Client: The target is a surface antigen domain-containing protein, or possibly one domain of it, and the binder is a 66-residue minibinder.

Target sequence: MSFEKPKNALLTRCVRAMSPLLLLTGMTAAQASNLNFLNDTPMSYIKKPDMDSIKVALTDVLNTKKDGETTQWTNKGTGNSVKIDAAMTPESTSHEGSKTCRNVAVVLSAKGQSMNLHPRFCGTGKTDWALQKR

Starting binder: MTFDEAFEELKRNYKNMTFKEAGDFMFQVYLEINWDLPVRGGSEEEFEEAKRGLKELVRKYKELVQ

This is the structural model for those sequences.
Amino acid sequence: MSFEKPKNALLTRCVRAMSPLLLLTGMTAAQASNLNFLNDTPMSYIKKPDMDSIKVALTDVLNTKKDGETTQWTNKGTGNSVKIDAAMTPESTSHEGSKTCRNVAVVLSAKGQSMNLHPRFCGTGKTDWALQKR
Amino acid sequence: MTFDEAFEELKRNYKNMTFKEAGDFMFQVYLEINWDLPVRGGSEEEFEEAKRGLKELVRKYKELVQ
């Protein structure tokens, strides 16, 4: 059985079971496999010690790294057998009165899958970086 | 943003998002919630509760798009 060159729809409106002109399956629906990557992202493997380590590293990046400067992080030493990596790059920095705001690109990877995050932080010193809610 | 608010956002925008973009969005919401938990002072239970919230958000998203 072969797919037709259909379409890419969740909708399947085959009103007849037997059709001499239509190969099954229509309509292309999103297959369950299209969502499988959500089962195997870094969010599936990250544990509290990994997250604690990332927060420390990201705070150091916010305090010490220039826009465009990439810092590599890995979860070596956190006790997790799954390797997790992050690349953290400040993208922009603005000064809003006494407050400094920075956007940071974070590419988090595990098991061959990656996530691309763009958190924005604002703070007045080295210890009060607050992640801005979207 | 709460996980409930994140799901409302997904309902409004899912047709204009790839699955990867939605995954990145959901994890960024989780990062927002987790950032407020204290480093080394937060409980394992607080971490696991946030992770359960994320898992539920992913489940609801999958249902929305299927």

Where does it sit?

Consultant: Its second and third helices lie against a site made of target helices, strands and loops. All structures and outcomes here are computed rather than measured, with scores of modelled interfaces standing in for binding. Each variant is built on, and compared with, the best design so far, the incumbent.

Client: What does mutating binder proline 38 to arginine do?

Consultant: That variant is far inferior by the score. Pro38, in the second helix, has no steady contact. Arginine touches target Met51 and Lys55 and pairs with Asp52, but approaches positively charged Lys48. Repulsion and two lost backbone hydrogen bonds may outweigh the salt bridge.

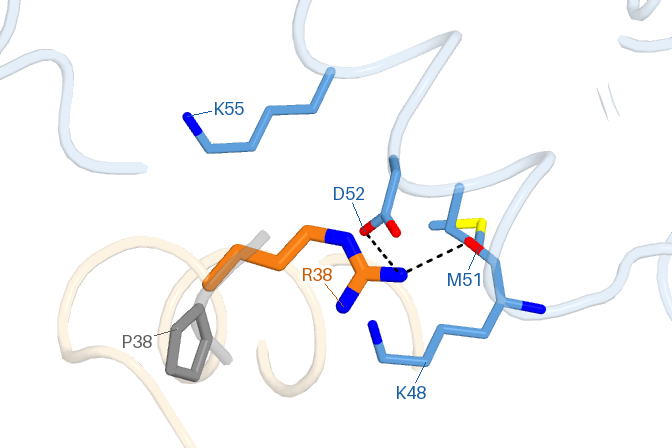
Proline 38 to arginine near target Lys48, Met51, Asp52 and Lys55, with the old side chain gray, the new orange and target residues blue. Only one of the repeated predictions is pictured each time, with dashes for its possible hydrogen bonds; the discussion ignores those that don't recur across predictions.

Client: And valine 65 to isoleucine?

Consultant: The score is essentially unchanged, so the incumbent stays. Near the third helix's end, valine touches target Leu35, while isoleucine finds no steady partner. That contact seems dispensable.

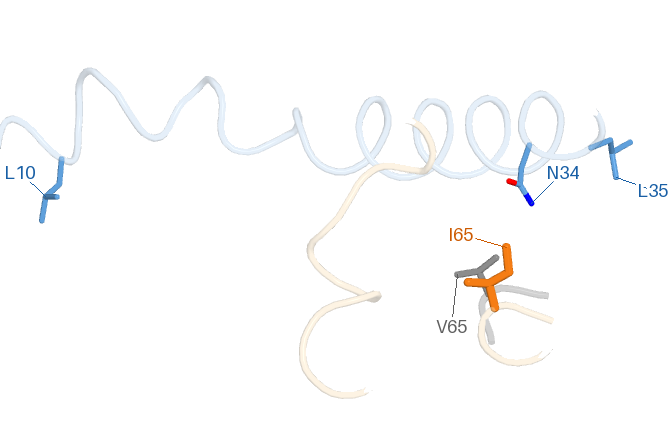
Valine 65 to isoleucine, with target Leu10, Asn34 and Leu35.

Client: What about leucine 31 to phenylalanine with aspartate 36 to glutamate?

Consultant: This pair is superior by the score and becomes the incumbent. Both sit in the second helix. Phenylalanine keeps leucine's contacts with target Pro119 and Leu131 and adds Met51, Leu58 and Leu117, while glutamate loses aspartate's salt bridge to target Lys133. Fuller hydrophobic packing is a plausible cause, but neither mutation is tested alone.

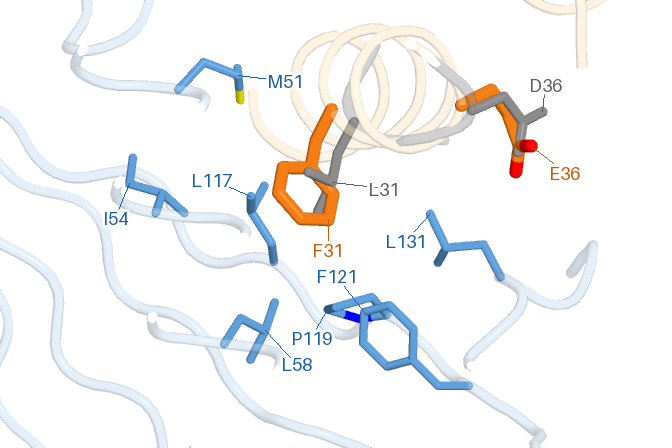
Leucine 31 to phenylalanine, paired with aspartate 36 to glutamate, with target Met51, Leu58, Leu117, Pro119 and Leu131.

Client: How does phenylalanine 47 to glutamine fare?

Consultant: By the score, it is inferior. From the third helix, the ring lies against target Ile46, Lys47, Lys48 and Met51, whereas glutamine reaches only Lys48. A polar side chain probably covers these nonpolar surfaces, lysine stems included, less well.

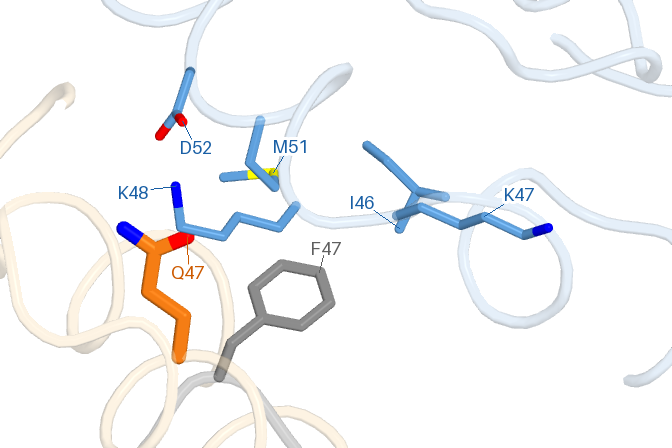
Phenylalanine 47 to glutamine, with target Ile46, Lys47, Lys48 and Met51.

Client: And phenylalanine 47 to tryptophan?

Consultant: It is also inferior by the score. Tryptophan retains target Lys47, Lys48 and Met51 but loses Ile46, suggesting that shape matters as well as aromatic character.

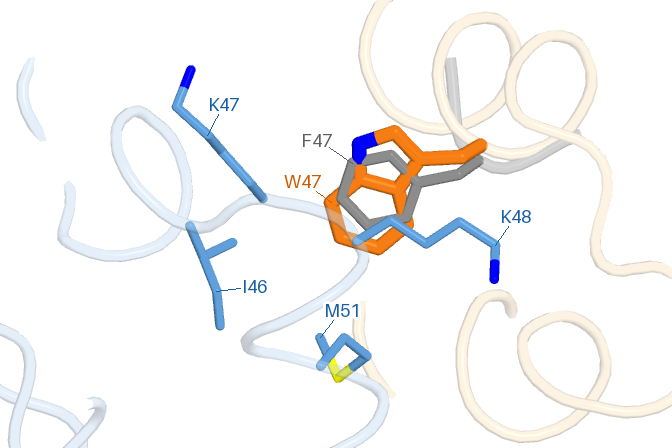
Phenylalanine 47 to tryptophan, with target Ile46, Lys47, Lys48 and Met51.

Client: Suppose phenylalanine 47 to tryptophan comes with glutamine 66 to phenylalanine?

Consultant: The result is again inferior by the score. Tryptophan now touches only target Lys47 and Lys48, and the binder's terminal residue trades target Leu35 for Asn34. The added ring offers no evident rescue.

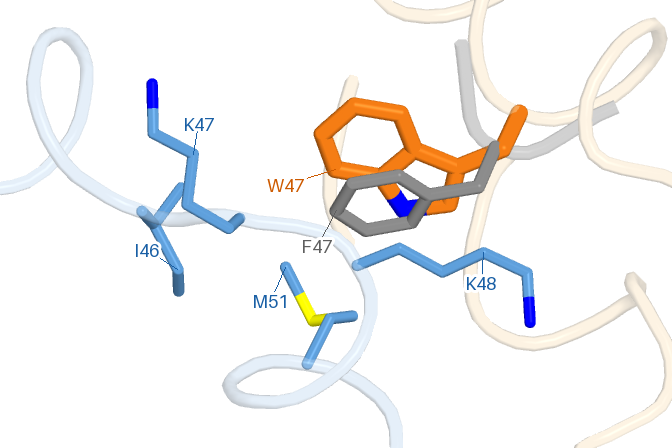
Phenylalanine 47 to tryptophan, with target Ile46, Lys47, Lys48 and Met51.

Client: What happens with proline 38 to tryptophan?

Consultant: The score rates it superior, and it takes over as incumbent. In the outgoing design, Pro38 makes a backbone hydrogen bond to target Lys48. Tryptophan instead rests on target Lys55 and Val56, although neighboring backbone bonds to Lys55 disappear. A broad, uncharged ring may suit this lysine-rich edge better than arginine does.

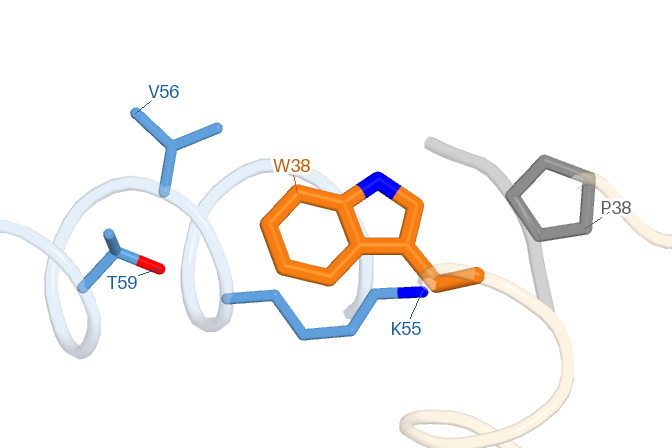
Proline 38 to tryptophan, with target Lys55, Val56 and Thr59.

Client: And phenylalanine 19 to proline with phenylalanine 47 to aspartate?

Consultant: Together they are inferior by the score. Position 19, in the second helix, keeps target Leu35 and swaps Asn34 for Phe37. Phe47 touches only target Lys48 in this incumbent, and aspartate adds a salt bridge there, apparently too little to offset the pair's cost.

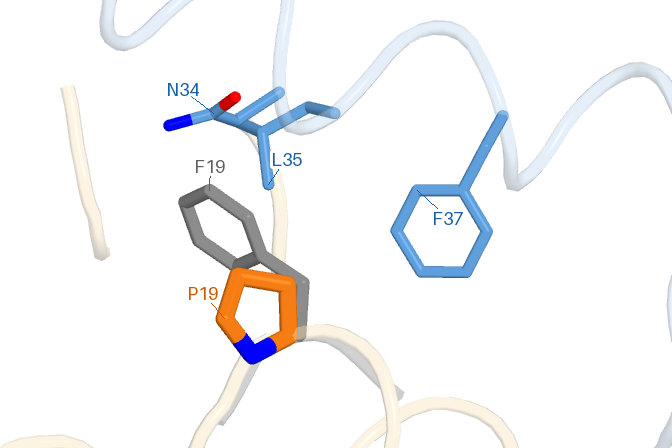
Phenylalanine 19 to proline, with target Asn34, Leu35 and Phe37.

Client: What about lysine 62 to glutamine?

Consultant: That is inferior by a wide margin in the score. From the third helix, lysine lays its stem against target Leu35 and Leu38 and hydrogen-bonds to Asn39. The shorter glutamine only grazes them, so reach probably matters.

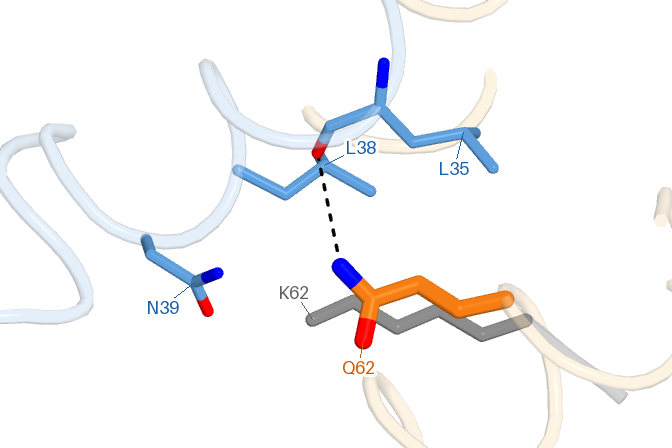
Lysine 62 to glutamine, with target Leu35, Leu38 and Asn39.

Client: And valine 58 to isoleucine?

Consultant: The score marks it far inferior. Either side chain touches target Met43 from the third helix, though binder Phe31 loses target Phe121. The contacts don't explain so large a drop.

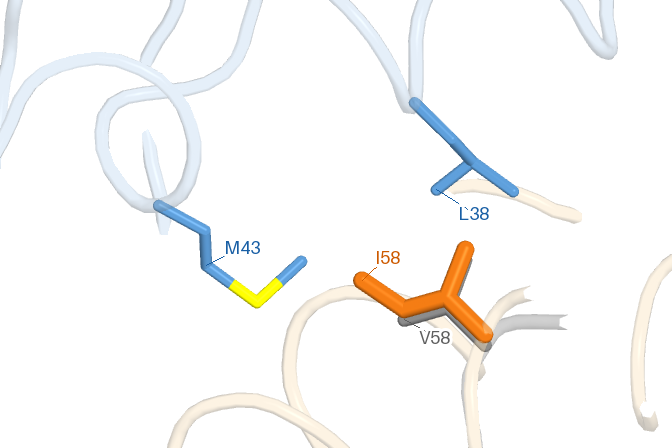
Valine 58 to isoleucine, with target Leu38 and Met43.

Client: How about glutamate 32 to aspartate with phenylalanine 47 to isoleucine?

Consultant: This combination is greatly inferior by the score. In the second helix, the shorter acid keeps target Leu131 but loses the salt bridge to Arg134. Isoleucine, like phenylalanine, touches target Lys48. Either mutation could contribute.

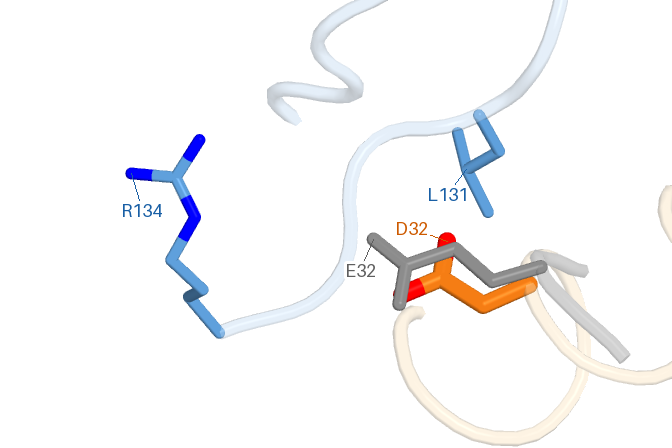
Glutamate 32 to aspartate, with target Leu131 and Arg134.

Client: What does glycine 23 to alanine do?

Consultant: By the score, it is far inferior. Glycine, in the second helix, just brushes target Leu38 and Met115. Alanine meets target Phe37, and binder Phe27 loses target Ile46, Leu108 and Leu117. In this variant, the methyl group may nudge the helix out of place.

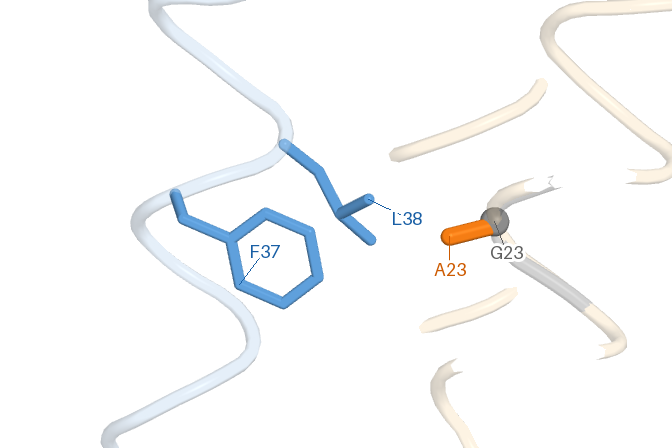
Glycine 23 to alanine by target Phe37 and Leu38, with the old binder laid onto the new pose.

Client: And glycine 23 to alanine with valine 39 to arginine?

Consultant: The score is level with the incumbent's, so neither is kept. Alanine now only skims the target. Where valine hardly reaches target Trp129, arginine hydrogen-bonds to its backbone and touches Ala130. That may compensate for alanine or steady the pose, so a methyl group isn't always costly.

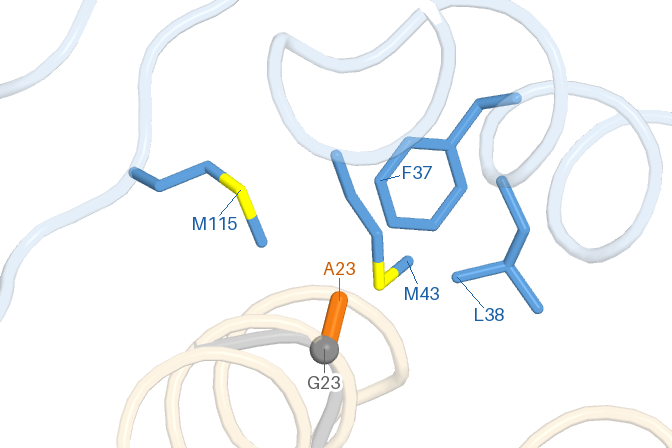
Glycine 23 to alanine, with target Phe37, Leu38, Met43 and Met115.

Client: What about lysine 20 to asparagine with glycine 23 to threonine?

Consultant: They are far inferior by the score. Asparagine loses lysine's hydrogen bond to the backbone of target Ser114, and threonine presses on target Phe37 and Leu38. The binder shifts, and its Asp24 leaves target Met115 and Asn116. Crowding is plausible, but the two effects can't be separated.

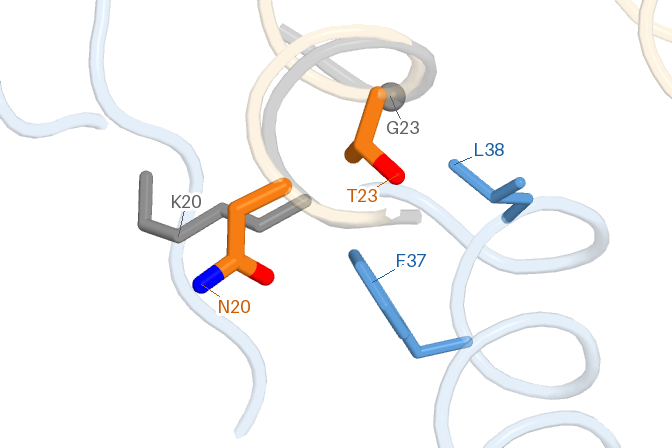
Lysine 20 to asparagine and glycine 23 to threonine by target Phe37 and Leu38, with the old binder laid onto the new pose.

Client: And phenylalanine 19 to proline alone?

Consultant: The score hardly moves, and the incumbent stands. Proline keeps target Asn34 and exchanges Leu35 for Phe37. This tolerance points to Asp47 as the likelier liability in the earlier pair.

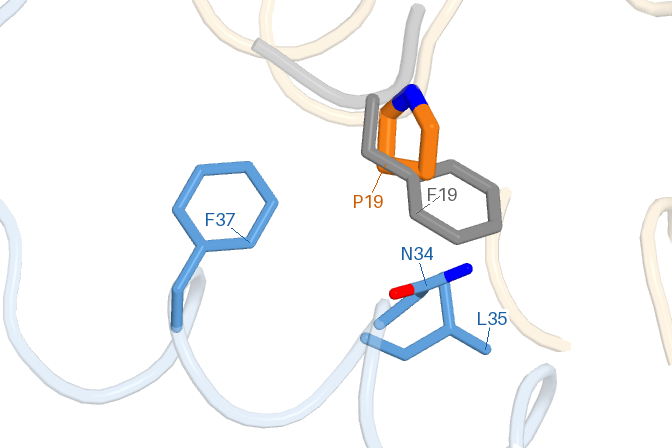
Phenylalanine 19 to proline, with target Asn34, Leu35 and Phe37.

Client: How does phenylalanine 27 to leucine with glutamate 44 to alanine fare?

Consultant: It comes out far inferior by the score. Phe27, in the second helix, contacts target Met43, Ile46, Leu108, Met115 and Leu117. Leucine keeps only Met115, moving toward Phe37 and Leu38 as the binder shifts. Position 44 has no steady contact either way, so the lost ring is the likelier cause, though it isn't isolated.

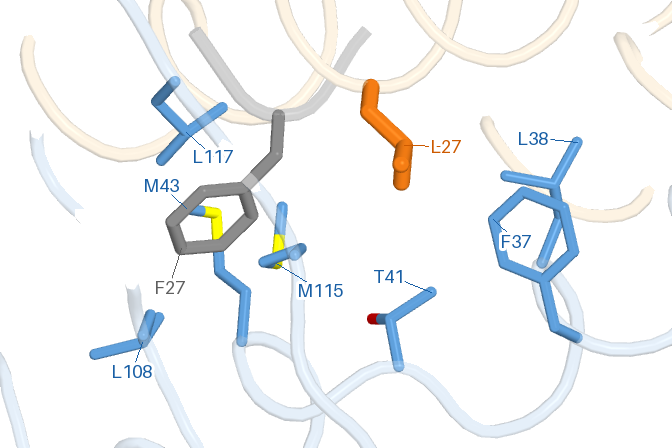
Phenylalanine 27 to leucine, with target Phe37, Leu38, Met43, Leu108, Met115 and Leu117.

Client: Which design is best overall?

Consultant: The one carrying leucine 31 to phenylalanine, aspartate 36 to glutamate and proline 38 to tryptophan. It is superior to the start by the score, and its interface is predicted with confidence.

Final binder: MTFDEAFEELKRNYKNMTFKEAGDFMFQVYFEINWELWVRGGSEEEFEEAKRGLKELVRKYKELVQ

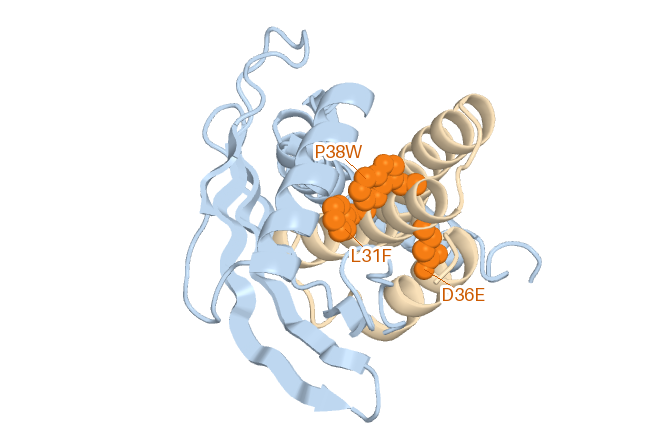
The final complex, with the target pale blue, the binder pale orange and side chains that differ from the start as orange spheres.

Client: So what does this target want from a binder?

Consultant: The predictions favor an aromatic face on the second helix. Binder Phe27, Phe31 and the unvaried Trp35 cover the hydrophobic patch around target Met43, Leu58, Leu117 and Phe121, while Trp38 lies over target Lys55 and Val56. Around them, the models favor polar side chains with enough reach: binder Lys62 to target Asn39 and, less certainly, Glu32 to target Arg134 and Lys20 to target Ser114.

They also favor keeping the binder's Gly23, Phe47 and Val58, while positions 19 and 65 tolerate the mutations tried. They disfavor arginine at 38, bulk at 23, a smaller side chain at 27 and a shorter one at 62. A new salt bridge alone is no guarantee of stronger predicted binding.